Biochemist: The target is a DUF2293 domain-containing protein from Pseudovibrio, possibly just one domain of it, and the starting design is a 64-residue minibinder.

Target: MATKRQRDMATALATLLPHVPYADAQDIKEMANAHHLRHLPPAISLKLCALTHVRHNYTDYDTLMDEGMDRDAARYCVLPEMLDVLDQWGMLITEDELMTDKGQEPLAPNKSC

Starting design: SMLERVLEKSKAKLQEIKGEIAYNKRMAALGVDADYHAEQAAIYQRKEARRKEHIQGLEEILAQ

Structure prediction before any mutation:
Amino acid sequence: MATKRQRDMATALATLLPHVPYADAQDIKEMANAHHLRHLPPAISLKLCALTHVRHNYTDYDTLMDEGMDRDAARYCVLPEMLDVLDQWGMLITEDELMTDKGQEPLAPNKSC
Amino acid sequence: SMLERVLEKSKAKLQEIKGEIAYNKRMAALGVDADYHAEQAAIYQRKEARRKEHIQGLEEILAQ
């Protein structure tokens, strides 16, 4: 049963990522509907989750991290690949916005779940 | 190093982008779907600028 938030998220997704493949769209929506993100407006949570999704699934970011690269360095290294994918999906975002996104991990330390 | 590997890959990608610019400009000059190829050339020129800045940033990190 679709809630108001789910309908708002579908609308926001179509606006933010008009050309995203269906499978990627479903993964991004599922991630954005997580309990810890429900306090955010749908467009904000979808944007954060789209960036996370592309970084982990369409770049070498995880490989670089597994090989021991510094997190900030790895995030910088994969920016052009992220922008290429996001441009294809129709997201309007600049490299400067990606580099200065304070919402990436502004919160309390990560805890293993 | 991993950064040197990333830098060389990024330089290779820059050469691919330059090739796309040249191709699209040539097609536009020949009148083959001229508006489409002119727009593609502009898109790749924007990608070229982004990639050049990214390469410069990598080189600055490696110089530290």
């Amino acid at each position: 049963m679709a809630t108001k938030r789910q309908r708002d998220m579908a609308t926001a997704l179509a606006t933010l990522l008009p050309h995203v493949p269906y499978a990627d769209a479903q993964d991004i929506k599922e991630m954005a509907n997580a309990h810890h993100l429900r306090h955010l407006p749908p467009a904000i949570s979808l944007k954060l989750c789209a960036l996370t999704h592309v970084r982990h699934n369409y770049t070498d970011y995880d490989t670089l991290m597994d090989e021991g690269m510094d997190r900030d360095a790895a995030r910088y290294c994969v920016l052009p690949e992220m922008l290429d994918v996001l441009d294809q999906w129709g997201m309007l975002i600049t490299e400067d916005e990606l580099m200065t996104d304070k919402g990436q991990e502004p919160l309390a330390p990560n805890k293993s779940c | 190093s991993m950064l040197e590997r990333v830098l060389e890959k990024s330089k290779a990608k820059l050469q691919e982008i330059k090739g796309e610019i040249a191709y699209n400009k040539r097609m536009a000059a020949l009148g083959v779907d001229a508006d489409y190829h002119a727009e593609q050339a502009a898109i790749y020129q924007r990608k070229e600028a982004r990639r050049k800045e990214h390469i410069q940033g990598l080189e600055e990190i490696l110089a530290q």

How does the binder sit?

Structural biologist: Every structure and binding effect here is predicted, and none is measured. On binder helix 1, M2, L3 and V6 cover target E67, M69 and C77, while R5 and K9 form salt bridges to target E67 and D60. On helix 2, H54, L58 and I61 gather around target Y76, and K47, R50 and R51 pair with target D84, D87 and E81, respectively.

Biochemist: The first round combines E53P and L58N. Would dropping that variant mean missing a better binder?

Structural biologist: No, it is predicted to bind about the same, so the start stays. On helix 2, proline removes a like charge near target E95, while asparagine only grazes target Y76, where leucine rested. Relieved repulsion might offset lost packing and proline's strain on the helix.

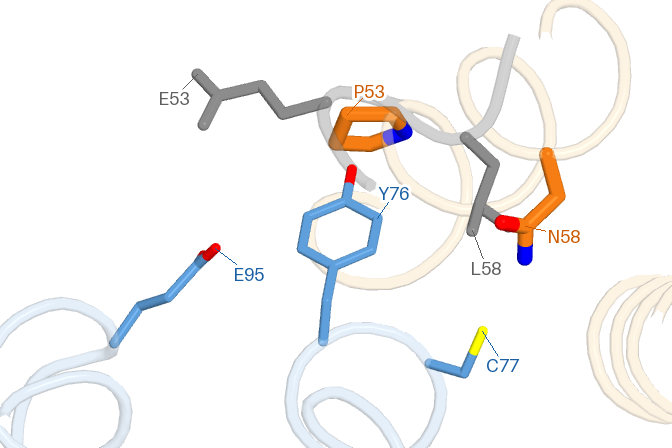
E53P and L58N near target Y76, C77 and E95, with old side chains gray, new ones orange and target residues blue. The close-ups each come from a single predicted structure, whose polar contacts are dashed; a bond that most other predictions lack is treated as absent in the text.

Biochemist: Would swapping the start for M2F with R5A improve our hit?

Structural biologist: No, it is a predicted setback, and the binder cannot be placed reliably. Phenylalanine stiffens the flexible side chain lying against target E67 and M69, and alanine cannot bridge to E67. Either could be responsible.

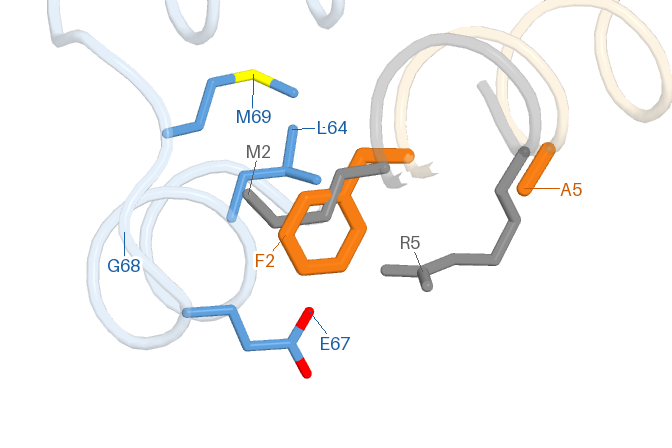
M2F and R5A beside target L64, E67, G68 and M69.

Biochemist: If M2F came with R5Y instead, would binding suffer?

Structural biologist: Yes, predicted binding suffers badly, again without a trustworthy pose. Tyrosine cannot supply arginine's charge, and two rings may crowd this end of helix 1.

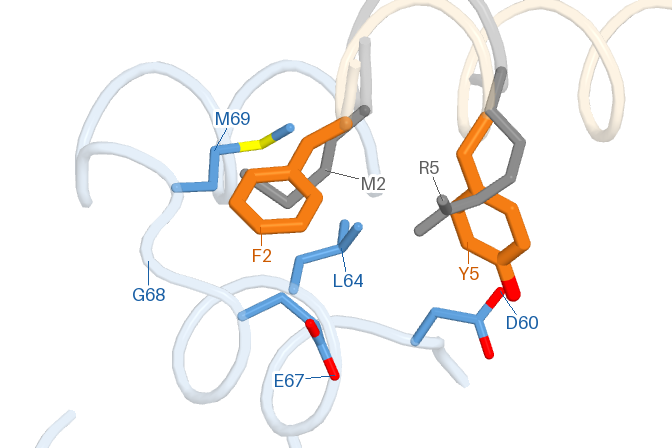
M2F and R5Y among target D60, L64, E67, G68 and M69.

Biochemist: How would you classify R50Q with G57Y: affinity-enhancing, affinity-reducing or neutral?

Structural biologist: Affinity-reducing, as modelled, and the pose is uncertain. R50 lies along target L83 and pairs with D87, and glutamine lacks that charge. Tyrosine also adds bulk where glycine skims target Y76, so the causes are entangled.

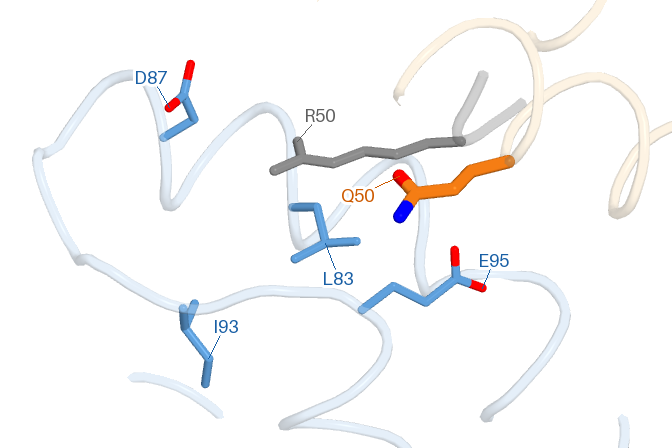
R50Q near target L83, D87, I93 and E95.

Biochemist: Would we miss a better binder by dropping K47L with R51F?

Structural biologist: No, predicted binding declines sharply, and no dependable pose emerges. These helix 2 replacements put hydrophobic groups in place of the positive partners of target D84 and E81, plausibly a poor match for an acidic surface.

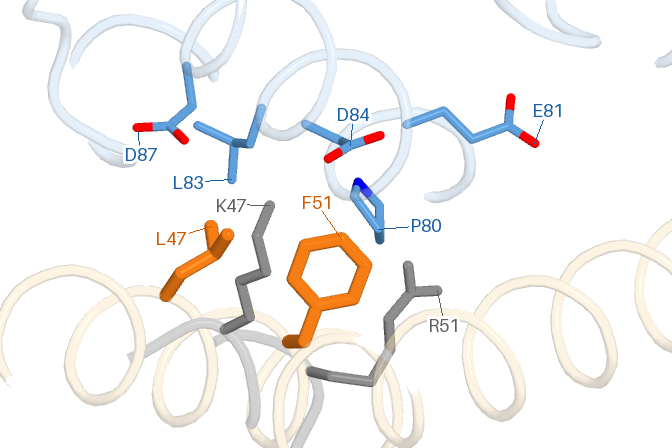
K47L and R51F facing target P80, E81, L83, D84 and D87.

Biochemist: Would moving to M2F with R51Y improve our hit?

Structural biologist: No, the prediction is a setback. F2 keeps methionine's contacts and adds target G68. Y51 still leans on target P80 but trades the E81 salt bridge for a hydrogen bond to D84, while binder H54 shifts its hydrogen bonding from target Y76 to C77. The lost charge may matter, though neither replacement is isolated.

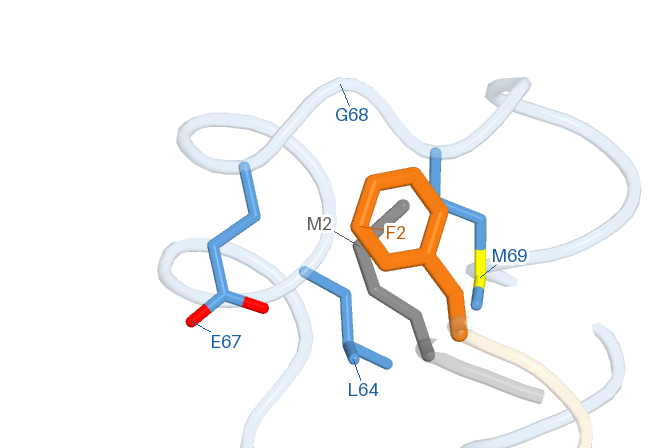
M2F beside target L64, E67, G68 and M69.

Biochemist: If K13N and H54I were made, would binding suffer?

Structural biologist: Yes, heavily in the prediction, and the placement becomes unreliable. K13, on helix 1, has no lasting target contact, whereas H54 nestles against target Y76, C77 and P80 and hydrogen-bonds to the Y76 backbone. I suspect isoleucine's branched shape fits poorly, but K13N could contribute.

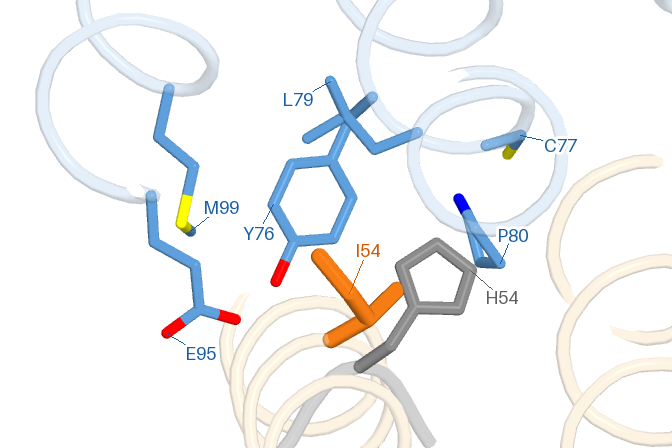
H54I among target Y76, C77, L79, P80, E95 and M99.

Biochemist: How do you classify R26F for affinity?

Structural biologist: Predicted neutral, so the start remains the best design so far. Neither side chain at this helix 1 position engages the target consistently. Binder H54 loses a backbone hydrogen bond to target Y76, at no evident cost.

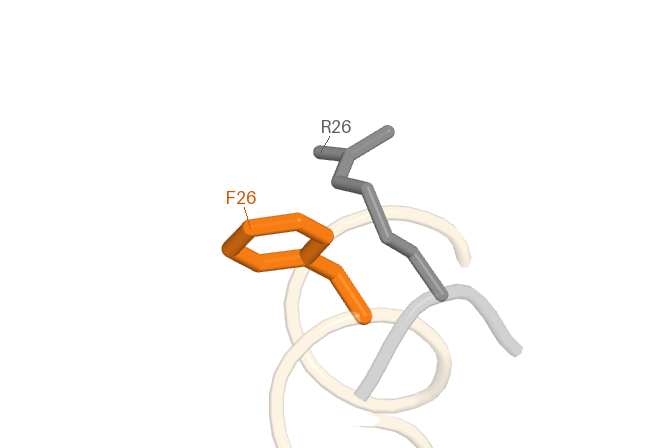
R26F, with no target residue close enough to draw.

Biochemist: Would leaving L3A off the panel cost us a better binder?

Structural biologist: No, computed binding declines and the pose becomes doubtful. L3 rests against target M69, and alanine is probably too short to maintain that hydrophobic contact.

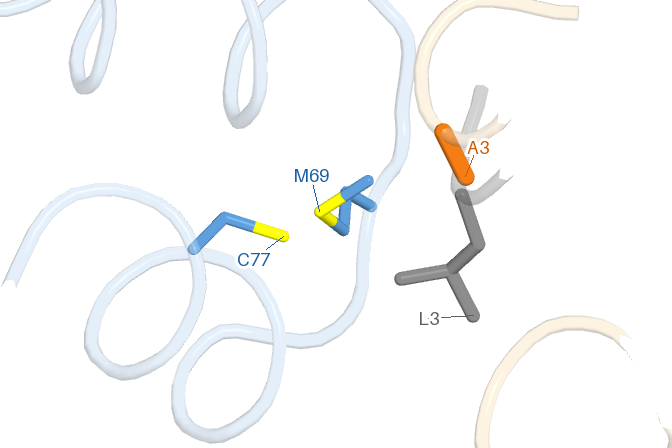
L3A near target M69 and C77.

Biochemist: Would adopting V6I improve our hit?

Structural biologist: No, it is a modelled setback, with no secure placement. Valine on helix 1 sits against target C77. Isoleucine adds just one carbon, which suggests little spare room there.

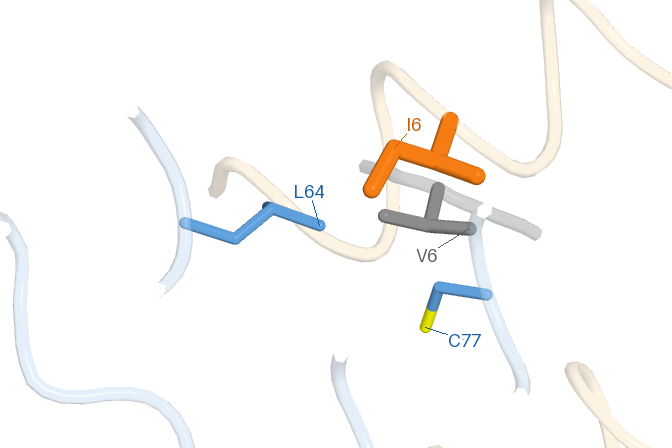
V6I near target L64 and C77.

Biochemist: If E39R were made, would binding suffer?

Structural biologist: No, predicted binding actually improves, making this the best design so far. Neither side chain at this helix 2 position holds onto the target, so direct contact doesn't explain it. Reversing the charge may suit the acidic site. Elsewhere, binder R46 gains a salt bridge to target D87 and M2 reaches target L64, while H54 loses a backbone hydrogen bond.

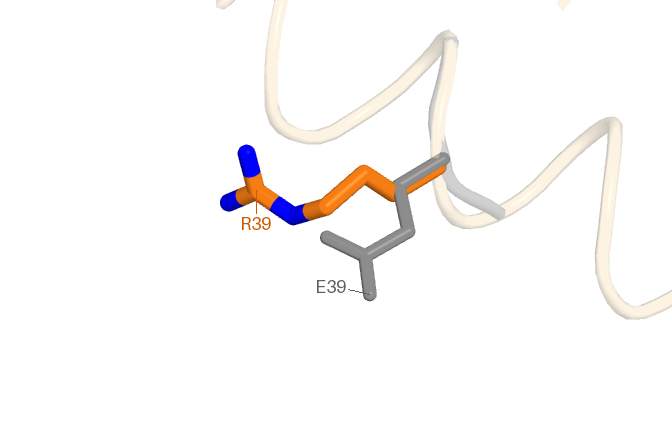
E39R, with the old binder laid onto the new pose and no target residue close enough to draw.

Biochemist: With R39 in place, how do you classify H54F?

Structural biologist: Affinity-enhancing in the prediction, so it is carried forward. Phenylalanine keeps the contacts with target Y76, C77 and P80 but gives up histidine's hydrogen bond, and binder L58 slips off Y76. This largely nonpolar patch seems to value hydrophobic coverage above that bond.

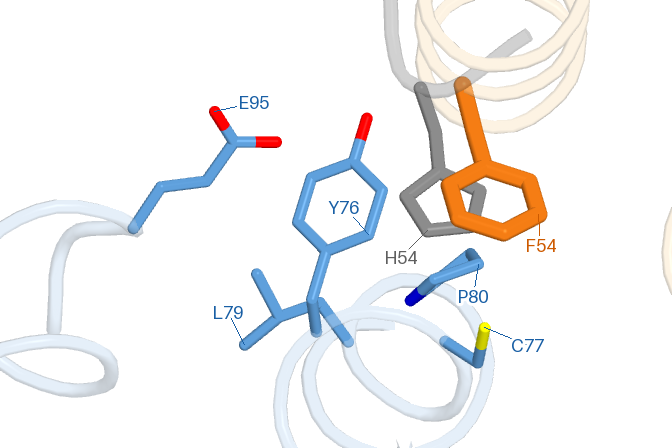
H54F among target Y76, C77, L79, P80 and E95.

Biochemist: Would dropping K47A with G57T mean missing a better binder?

Structural biologist: Yes, keep it; it is predicted to bind better and becomes the best design so far. K47 by now only leans on target D84, and alanine hardly reaches it. Threonine, like glycine, just brushes target Y76. Binder R39 gains a hydrogen bond to target H19 and I43 meets target D87, while I61 leaves Y76. Helix 2 may settle differently, but neither replacement can be credited alone.

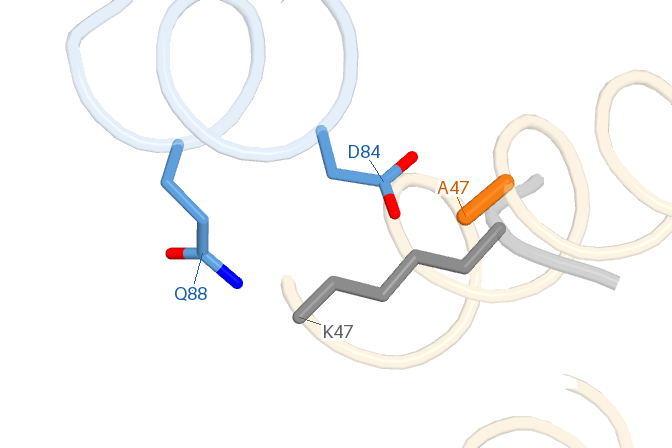
K47A near target D84 and Q88.

Biochemist: Would swapping that design for its F54L variant improve our hit?

Structural biologist: No, it is computed as a lateral change, so F54 stays. Leucine holds target Y76 and P80 but misses C77. Binder T57 gains a hydrogen bond to Y76, while R39 loses its bond to target H19. An aromatic ring appears dispensable here.

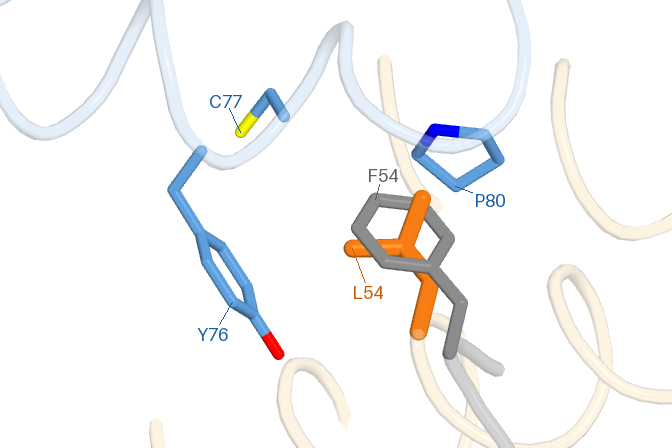
F54L against target Y76, C77 and P80.

Biochemist: If R5A and R50E were made, would binding suffer?

Structural biologist: Yes, severely, by prediction. A5 loses the bridge to target E67. E50 still touches target L83, but it forfeits arginine's salt bridge, now to D84, and brings negative charge to an acidic helix. Repulsion is plausible, though the round mixes both losses.

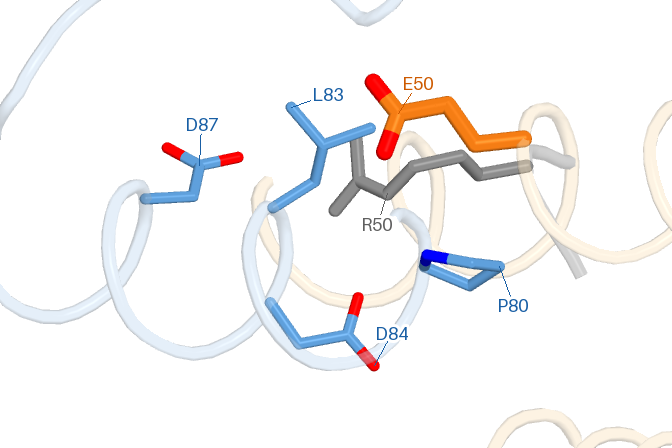
R50E facing target P80, L83, D84 and D87.

Biochemist: How do you classify L3V with R50S?

Structural biologist: Strongly affinity-reducing, as modelled. L3 now only skims target M69 and C77, and valine skims M69 alone. Serine hydrogen-bonds to target E95 but abandons both L83 and D84. That looks like the larger loss, although L3V may share the blame.

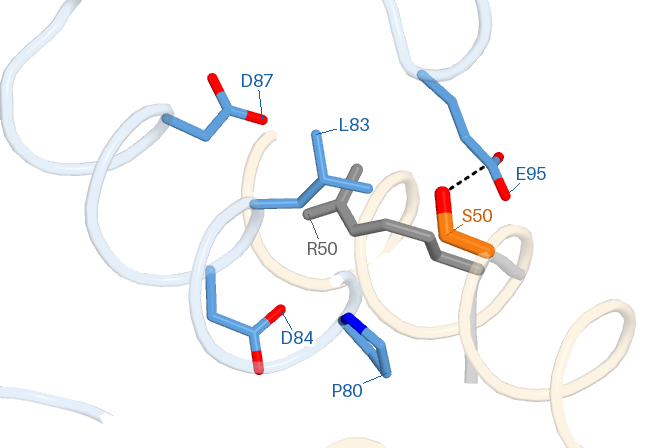
R50S near target P80, L83, D84, D87 and E95.

Biochemist: Would we miss a better binder by setting R5K aside?

Structural biologist: No, expected binding is about the same, and R5 stays. Lysine keeps the charge but has no persistent hold on target E67, so that particular salt bridge seems dispensable.

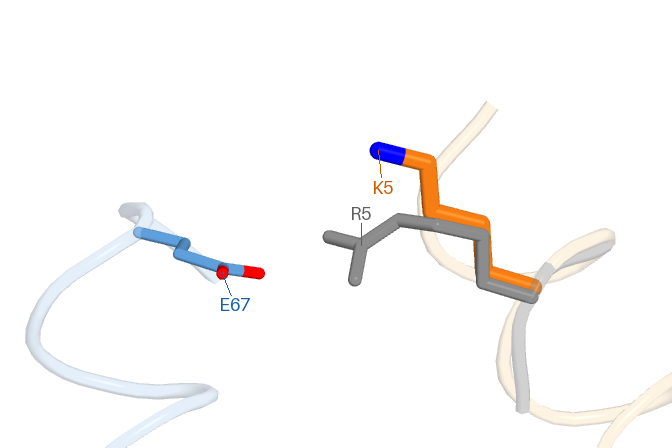
R5K near target E67.

Biochemist: Would switching to R50I improve our hit?

Structural biologist: No, it is a large predicted setback. Isoleucine still touches target L83 but cannot pair with D84, and a new hydrogen bond from binder R46 to the backbone of target I93 doesn't compensate. This lone replacement suggests that the position needs arginine's charge and reach as well as packing.

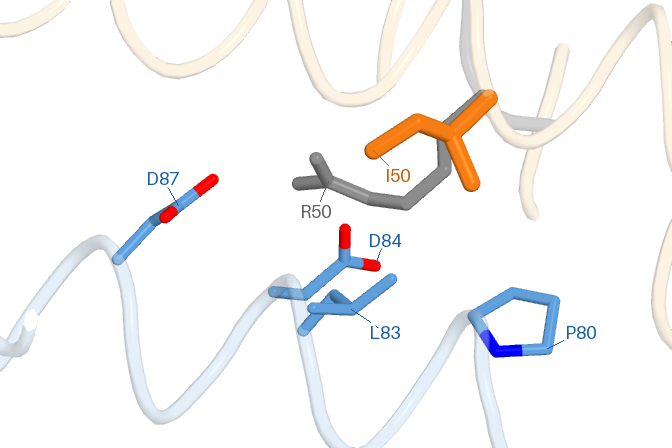
R50I facing target P80, L83, D84 and D87.

Biochemist: If Q40Y and F54V were made, would binding suffer?

Structural biologist: Yes, it is predicted to suffer, so neither is kept. On helix 2, Y40 rests against target Q88 where glutamine made a hydrogen bond. V54 keeps target Y76 and P80 and loses C77, but so does the tolerated leucine. Valine's smaller, branched shape or the lost Q88 bond could explain the difference.

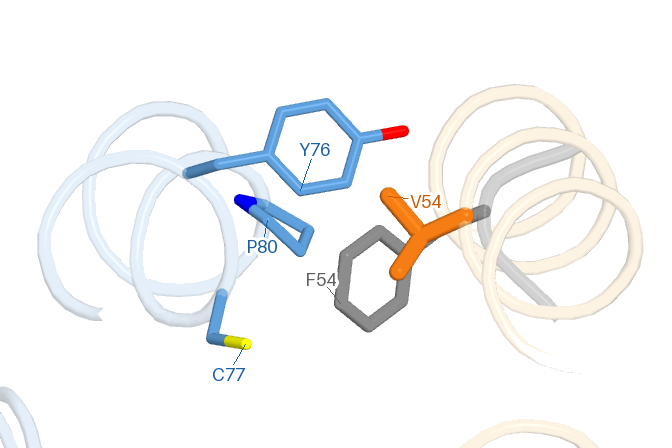
F54V against target Y76, C77 and P80.

Biochemist: Which design comes out best overall?

Structural biologist: The one carrying E39R, K47A, H54F and G57T. It is predicted to bind far better than the start, and its modelled interface is confident.

Final design: SMLERVLEKSKAKLQEIKGEIAYNKRMAALGVDADYHARQAAIYQRAEARRKEFIQTLEEILAQ

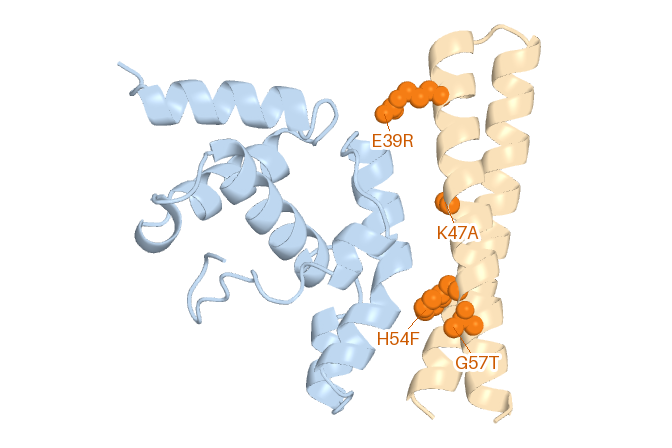
The final complex, with the target pale blue, the binder pale orange and side chains that differ from the start as orange spheres.

Biochemist: So what does this target want from a binder?

Structural biologist: The predictions favor positive charge along its acidic helix, with hydrophobic packing alongside. Binder R50 is the clearest case, lying along target L83 and pairing with D84. R51 also pairs with D84, and R46 with D87. Farther along, R39 and Q40 hydrogen-bond to target H19 and Q88, and I43 rests on D87 and Q88. Position 54 favors phenylalanine or leucine over target Y76 and P80.

On helix 1, they favor keeping M2 against target L64, E67 and M69, leucine at 3, and a compact V6 against target C77. R5 and K9 meet target E67 and D60, with lysine tolerated at 5.

They argue against removing the positive charge at 50, trimming L3 to alanine or enlarging V6. Phenylalanine at 2, uncharged residues at 5 or 51, and isoleucine or valine at 54 also look unfavorable, though those appear only alongside other replacements.